# Designing a minibinder against a bacterial cytidyltransferase-like protein

The target was a bacterial protein containing a cytidyltransferase-like domain, and the binder was a helical miniprotein of 63 residues.

Target sequence: MRIGIVSGYFNPIHTGHLDYIEGAKEKCDLLYVIVNNDDQVMYKGSTRFMDEDSRVRIVGALRCVDQSILSIDDNPTVVKTIAHIHERHMNDPFVESFTFMNGGDRGDGNTPEANFCQKNNINLLYNVGGCKTESSSTILEKVKND

Starting binder: MSKAEKATKAFKEKMKDASAEEILEALKSGKEEKLYIKGLPWEDFDKATKAIRQYLKKKLAAA

Co-folded model of the target and the binder:
């Protein structure tokens, strides 16, 4: 069984997020989607479009999402939440792999998530879902200016 | 009964007469178990996943 992990703010969710999540599902058997919490939205300097419970519920309703999980992290990373998912399955001999997948708008680099994954034999993929065609920040700016 | 216990019970009923091959495929693919755990609250998802996978491992060892 291949475990897939993705993350995002989904504030608001848009079709670029669907491309990302659908592309990620093709690469795993069980897909976890981490939803950034409201404190993390505020750290980013974004306006909250919907509260964290609504965002988790909406993401969890998507066909290709097996579980949506609210970030348990108290900083602008998802390291603790990745660790929590990993601990659940790491001792299962029928779990083949873990893969943390990034969309096209996240560069590779020396991120806390990448460092945690490398230390824990969690595969890293980038550019999942292809080129980004929409942005939550652009959508929010349009709404604010209308 | 909790949502985790309901999901686990339903899964065990589905798999009770499964062959060793079917049990092994269920463990390797996750296809059957995800039908029962999707949409559960996180706490119930966690408990159900653990119980289901323990059940399958024990059933395979007995086959």
């Amino acid at each position: 069984m291949r475990i897939g992990i993705v993350s995002g703010y989904f504030n608001p969710i848009h079709t670029g997020h669907l491309d990302y999540i659908e592309g990620a599902k093709e690469k795993c058997d069980l897909l976890y989607v981490i939803v950034n919490n409201d404190d993390q939205v505020m750290y980013k300097g974004s306006t909250r479009f919907m509260d964290e419970d609504s965002r988790v519920r909406i993401v969890g309703a998507l066909r290709c999402v097996d579980q949506s999980i609210l970030s348990i992290d108290d900083n602008p990373t998802v390291v603790k939440t990745i660790a929590h998912i990993h601990e659940r399955h790491m001792n299962d001999p029928f779990v083949e792999s873990f893969t943390f997948m990034n969309g096209g708008d996240r560069g590779d680099g020396n991120t806390p998530e990448a460092n945690f994954c490398q230390k824990n034999n969690i595969n890293l993929l980038y550019n999942v879902g292809g080129c980004k065609t929409e942005s939550s920040s652009t959508i929010l700016e349009k709404v604010k200016n209308d | 009964m909790s949502k985790a216990e309901k999901a686990t019970k339903a899964f065990k009923e589905k798999m009770k007469d499964a062959s060793a091959e079917e049990i092994l495929e269920a463990l390797k693919s996750g296809k059957e178990e995800k039908l029962y755990i999707k949409g559960l609250p996180w706490e119930d998802f966690d408990k159900a996943t653990k119980a289901i996978r323990q059940y399958l491992k024990k059933k395979l060892a007995a086959a």

The site on the target included strand residues Met1, Tyr32, Gln67 and Ile69, helix residues His84 and Arg88, and loops around Arg63 to Asp66 and Asp92 to Phe94. All structures and binding changes here were computed by a structure prediction model, and none was measured. Each trial mutated the best design so far, the incumbent, and was compared with it.

## Trial 1: Gly30 to Asp and Arg53 to Val

Binder Gly30, in a loop, grazed target Met1. Arg53, in the binder's fourth helix, lay against Met1 and formed a salt bridge with target Asp92.

Predicted affinity fell sharply, and the starting design remained the incumbent. The model could not place the variant reliably. Valine cannot form the salt bridge, but either mutation could have been responsible.

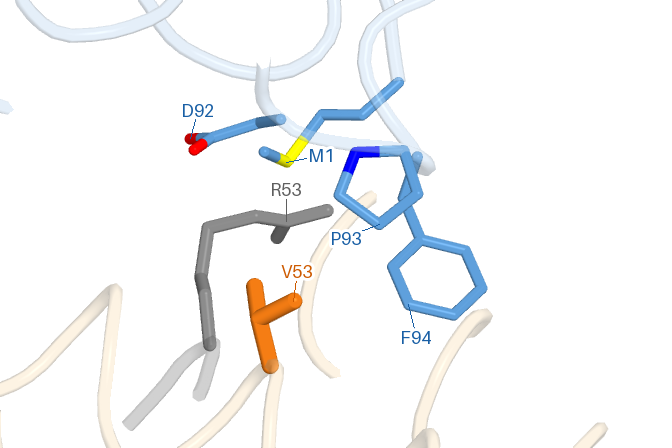
Arg53 to Val near target Met1, Asp92 and Phe94, with the old side chain gray, the new one orange and target residues blue. Here and below, any dashes link polar atoms that lie close in one sampled model; some don't hold up in repeat predictions, and the text doesn't count them.

## Trial 2: Lys34 to Ile and Arg53 to Phe

Lys34, in the binder's third helix, hydrogen-bonded to the backbone of target Asp29, near the like-charged target Lys25. Binder Arg53 paired with target Asp92.

By the model, this variant was far less likely to bind, and it was dropped. No dependable pose emerged. Both polar interactions had been traded for hydrocarbon, so their costs could not be separated.

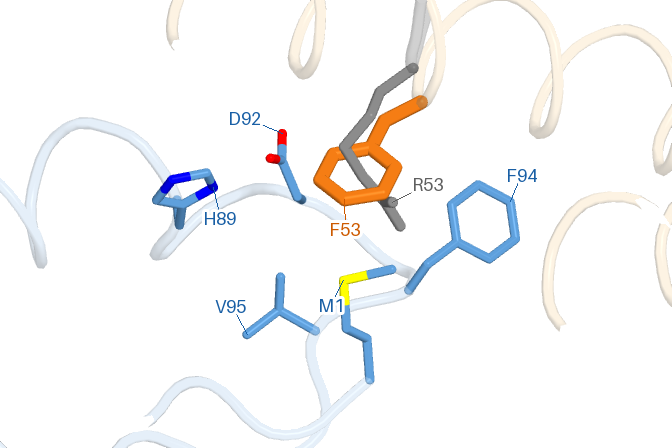
Arg53 to Phe beside target Met1, His89, Asp92 and Phe94.

## Trial 3: Pro41 to Asp and Lys57 to Met

Binder loop residue Pro41 only brushed target Gln67. Lys57, in the fourth helix, formed a salt bridge with target Asp92 and rested on Phe94.

The modelled interaction got stronger, and both mutations were carried forward. Asp41 made no steady contact, Met57 lay against target Pro93 and Phe94, and binder Asp46 gained a hydrogen bond to target His84. Methionine plausibly suited the nonpolar rings, although Asp41 may have helped indirectly.

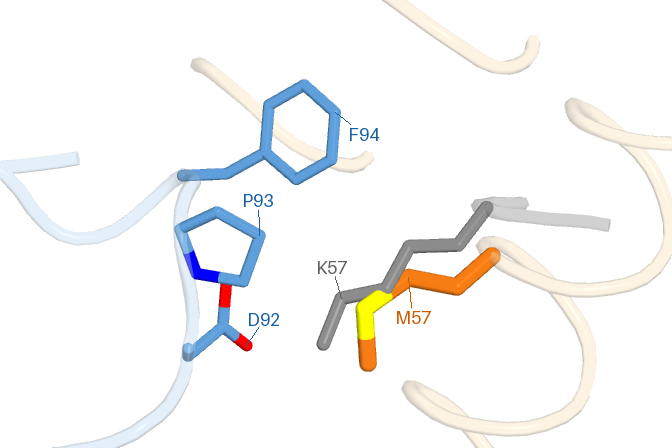
Lys57 to Met beside target Asp92, Pro93 and Phe94.

## Trial 4: Leu24 to Ile and Leu27 to Lys

Both leucines sat in the binder's second helix, against target Phe94.

Predicted affinity was much lower, so the incumbent stood. The complex had no trustworthy arrangement. A charge at 27 probably disturbed the hydrophobic contact, though isoleucine's branching at 24 could also have mattered.

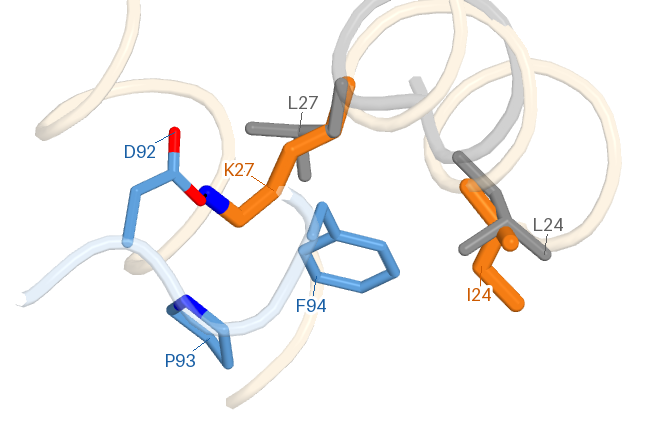
Leu24 to Ile and Leu27 to Lys near target Asp92, Pro93 and Phe94.

## Trial 5: Leu40 to Ala

Binder Leu40, in a loop, made a backbone hydrogen bond to target Gln67.

Predicted affinity decreased, and leucine stayed. Ala40 had no steady target contact, although binder Thr49 gained a hydrogen bond to target Arg88. Alanine offers the same backbone groups, so the larger side chain may have helped shape the loop.

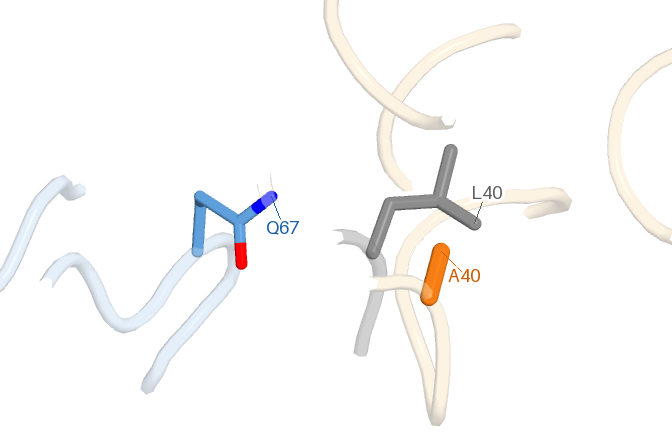
Leu40 to Ala near target Gln67.

## Trial 6: Trp42 to Glu

Trp42, in the binder's fourth helix, leaned on target Ile69 and His84.

This variant was more likely to bind, by the model, and became the incumbent. Glu42 still touched Ile69, hydrogen-bonded to His84 and formed a salt bridge with target Arg88. Complementing that positive charge apparently outweighed losing the large ring, along with the hydrogen bonds from binder Leu40 to Gln67 and binder Asp46 to His84.

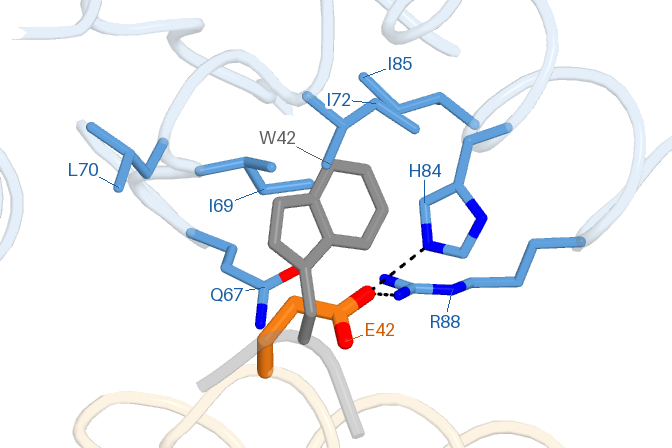
Trp42 to Glu among target Gln67, Ile69, His84 and Arg88.

## Trial 7: Phe45 to Ser

Phe45, also in the binder's fourth helix, nestled against target Tyr32, Asp66 and Gln67.

The modelled interaction got much weaker, and the mutation was discarded. The variant's position on the target was uncertain. Small, polar serine presumably left empty the space that the ring had filled.

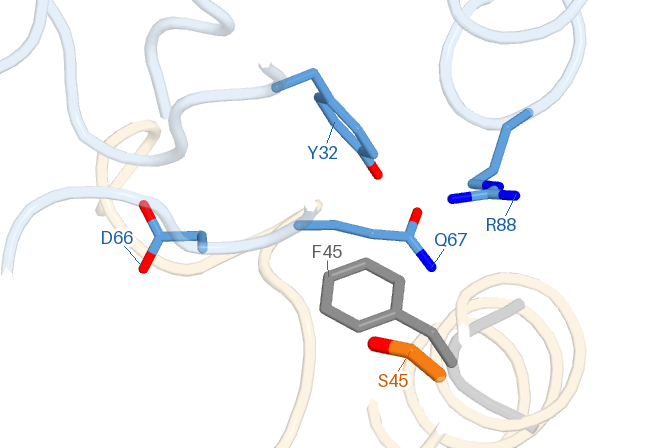
Phe45 to Ser, overlaid on the earlier design's pose, with target Tyr32, Asp66 and Gln67.

## Trial 8: Leu24 to Phe

Binder Leu24 contacted the ring of target Phe94.

Predicted affinity was essentially unchanged, and the incumbent kept its leucine. Phe24 met the same ring, suggesting that the position had room for a larger hydrophobic group but gained nothing from it.

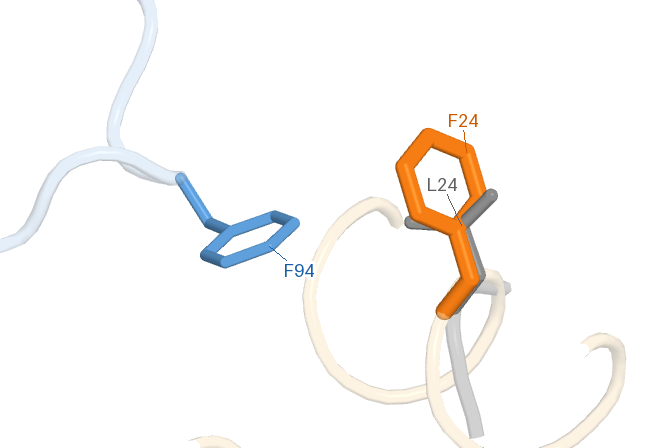
Leu24 to Phe beside target Phe94.

## Trial 9: Arg53 to Asp

Binder Arg53 lay along target Met1 and Asp92, pairing with the latter's charge.

The model made this variant much less likely to bind, so arginine stayed. No convincing pose was found. Aspartate would shorten the side chain and turn attraction to Asp92 into repulsion. Because this mutation stood alone, it implicated position 53 directly.

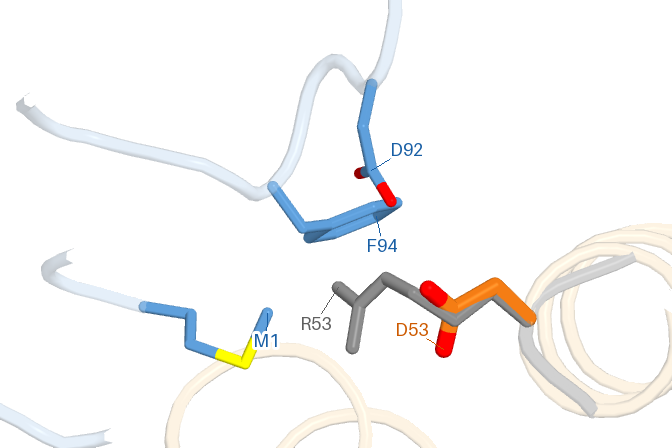
Arg53 to Asp, superposed on the earlier design's pose, with target Met1, Asp92 and Phe94.

## Trial 10: Leu35 to Glu and Glu42 to Asp

Leu35, in the binder's third helix, had no consistent target contact. Binder Glu42 touched target Ile69, hydrogen-bonded to His84 and paired with Arg88.

Predicted affinity increased, and both mutations were kept. Glu35 also stayed clear of the target, while Asp42 preserved glutamate's contacts and added a backbone hydrogen bond with Arg88. The shorter acid may have fitted more closely, but its effect was not isolated.

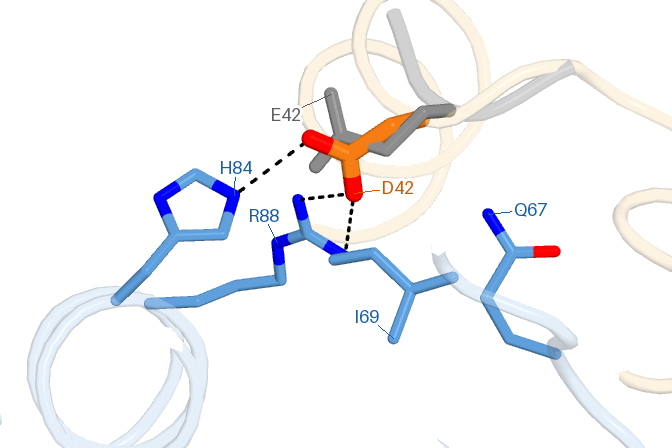
Glu42 to Asp among target Gln67, Ile69, His84 and Arg88.

## Trial 11: Gly30 to Ile and Met57 to Val

Binder Gly30 made only glancing contact with target Met1, while binder Met57 covered target Pro93 and Phe94.

Predicted affinity dropped steeply, and neither mutation survived. The model could not settle on a binding mode. Valine may have been too short to reach the rings, or the loop may have needed glycine's flexibility.

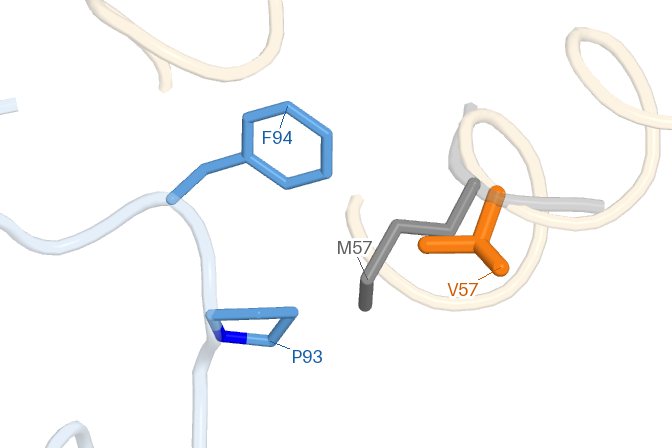
Met57 to Val, laid onto the earlier design's pose, with target Pro93 and Phe94.

## Trial 12: Lys34 to Arg

Binder Lys34 hydrogen-bonded to the backbone of target Asp29, touched Asp66 and remained near Lys25.

Predicted affinity was higher, making this the new incumbent. Arg34 hydrogen-bonded to the backbone of target Arg63 instead and formed a salt bridge with Asp66, while still near Lys25. Binder Phe45 regained contact with Asp66, and binder Asp42 lost its hydrogen bond to target His84. Arginine's broad guanidinium group probably let it engage the acid and the backbone together.

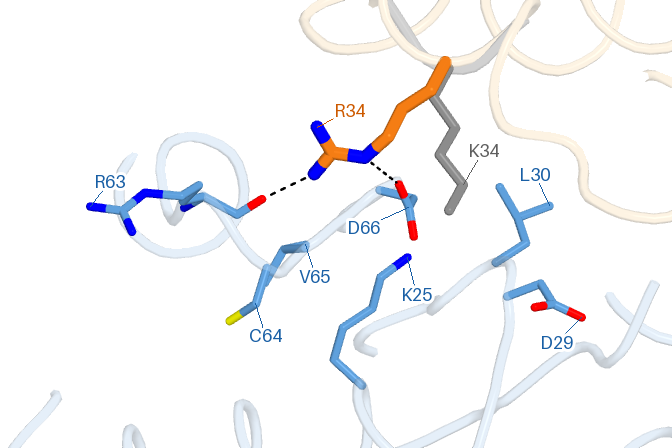
Lys34 to Arg among target Lys25, Asp29, Arg63 and Asp66.

## Trial 13: Leu27 to Ala

Binder Leu27 pressed against target Phe94.

The modelled interaction became far weaker, and leucine was retained. Ala27 still touched Phe94, now joined by binder Lys28. Farther away, binder Arg34 gave up target Arg63 and its Asp66 salt bridge for Asp29, binder Leu40 lost its bond to target Gln67, and binder Asp42 recovered its bond to target His84. Removing bulk may have shifted how the whole binder sat.

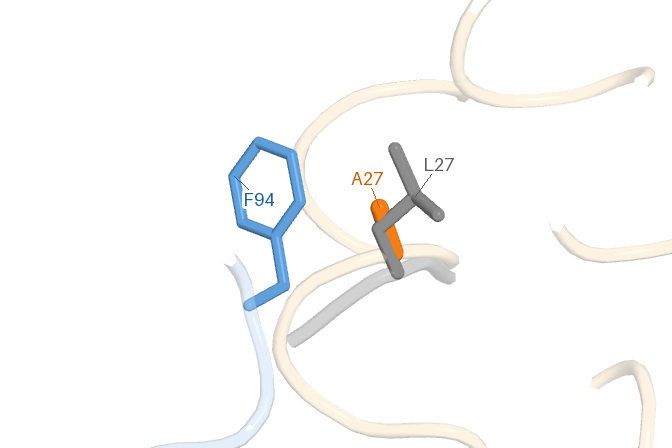
Leu27 to Ala beside target Phe94.

## Trial 14: Lys38 to Met and Arg53 to His

From a binder loop, Lys38 hydrogen-bonded to the backbone of target Gly60, Leu62 and Val65. Binder Arg53 paired with target Asp92.

Binding was far less likely, by the model, and the incumbent held. The variant could not be positioned with confidence. Methionine cannot donate those hydrogen bonds, and histidine is shorter than arginine and mostly neutral, so either loss might have sufficed.

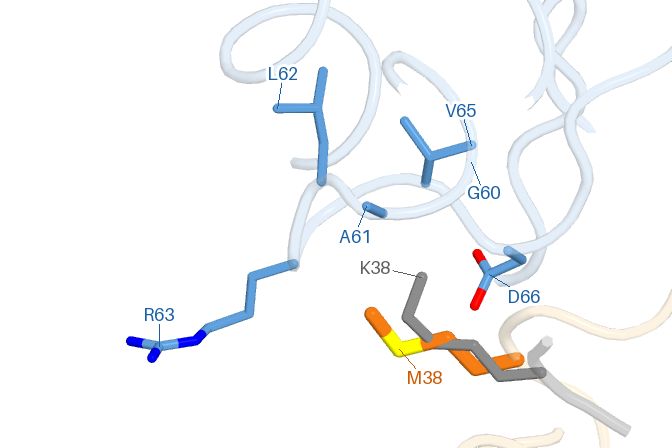
Lys38 to Met near target Gly60, Leu62, Arg63 and Val65.

## Trial 15: Leu27 to Ile and Asp42 to Glu

Binder Leu27 rested on target Phe94. Binder Asp42 touched target Ile69 and formed a salt bridge with Arg88.

Predicted affinity decreased greatly, and both mutations were rejected. Ile27 still met Phe94, Glu42 kept aspartate's contacts while adding target Gln67 and His84, and binder Lys38 now touched target Arg63. These contacts did not explain the decline. Glutamate had served at 42 before, which cast suspicion on isoleucine's shape without proving it responsible.

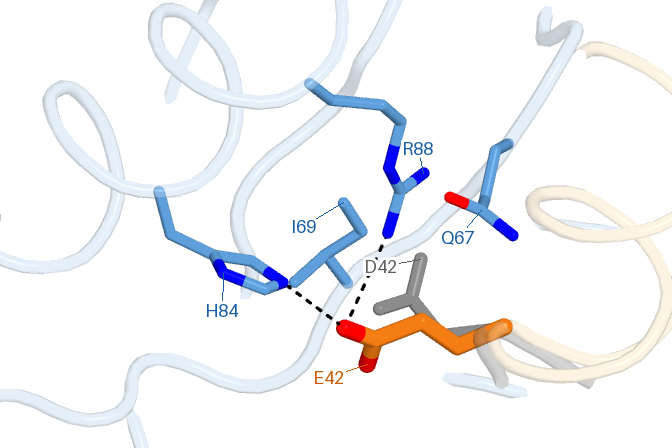
Asp42 to Glu among target Gln67, Ile69, His84 and Arg88.

## Trial 16: Leu40 to Val

In the incumbent, binder Leu40 again had its backbone hydrogen bond to target Gln67.

The modelled interaction got weaker, so leucine remained. Val40 kept that bond, and binder Asp42 gained one to Gln67. However, binder Arg34 switched from target Arg63 to Asp29, and binder Phe45 left target Asp66. As with alanine, the smaller side chain may have altered the loop and its neighbours.

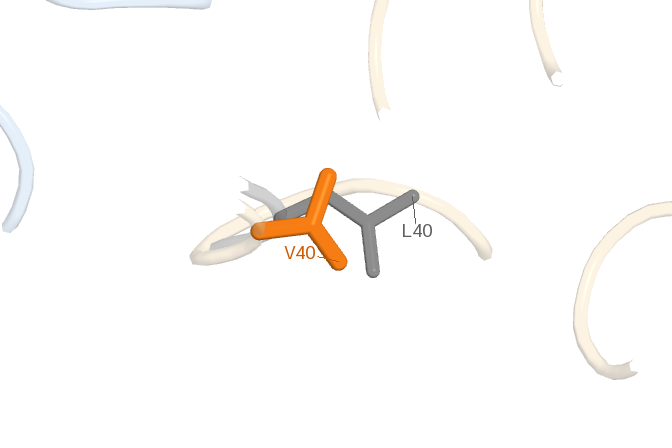
Close-up of Leu40 to Val, with no target residue near enough to be drawn.

## What this target wants from a binder

The best design came from trial 12. It carried Arg34, Glu35, Asp41, Asp42 and Met57, had a confidently modelled interface, and far exceeded the starting design in predicted affinity.

Final binder: MSKAEKATKAFKEKMKDASAEEILEALKSGKEEREYIKGLDDEDFDKATKAIRQYLMKKLAAA

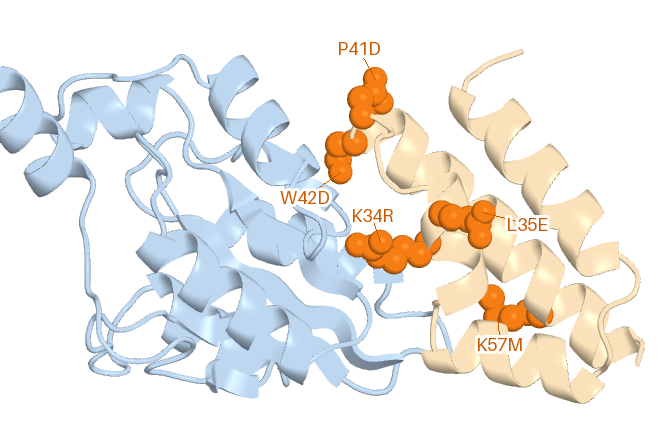
The final complex, with the target pale blue, the binder pale orange and side chains that differ from the start as orange spheres.

The predictions favored hydrophobic cover for target Phe94: leucine at binder position 27, leucine or phenylalanine at 24, and Met57, which also reached target Pro93. They likewise favored the aromatic binder Phe45 against target Tyr32, Asp66 and Gln67, and the full leucine side chain at 40.

Around this packing, they favored matched charges: binder Arg34 for target Asp66, binder Arg53 for target Asp92, and an acid at 42, alongside binder Asp46, for target Arg88. Binder Lys38 and the backbone of Lys28 supplied hydrogen bonds to the target's main chain, though neither was tested alone. The separate contributions of binder Glu35, Asp41 and Met57 also remained unresolved.

The clearest things to avoid, by the model, were shrinking binder positions 27, 40 or 45 and reversing the charge at 53. Replacing binder Gly30 or Lys38 fared poorly too, but only in company with other mutations.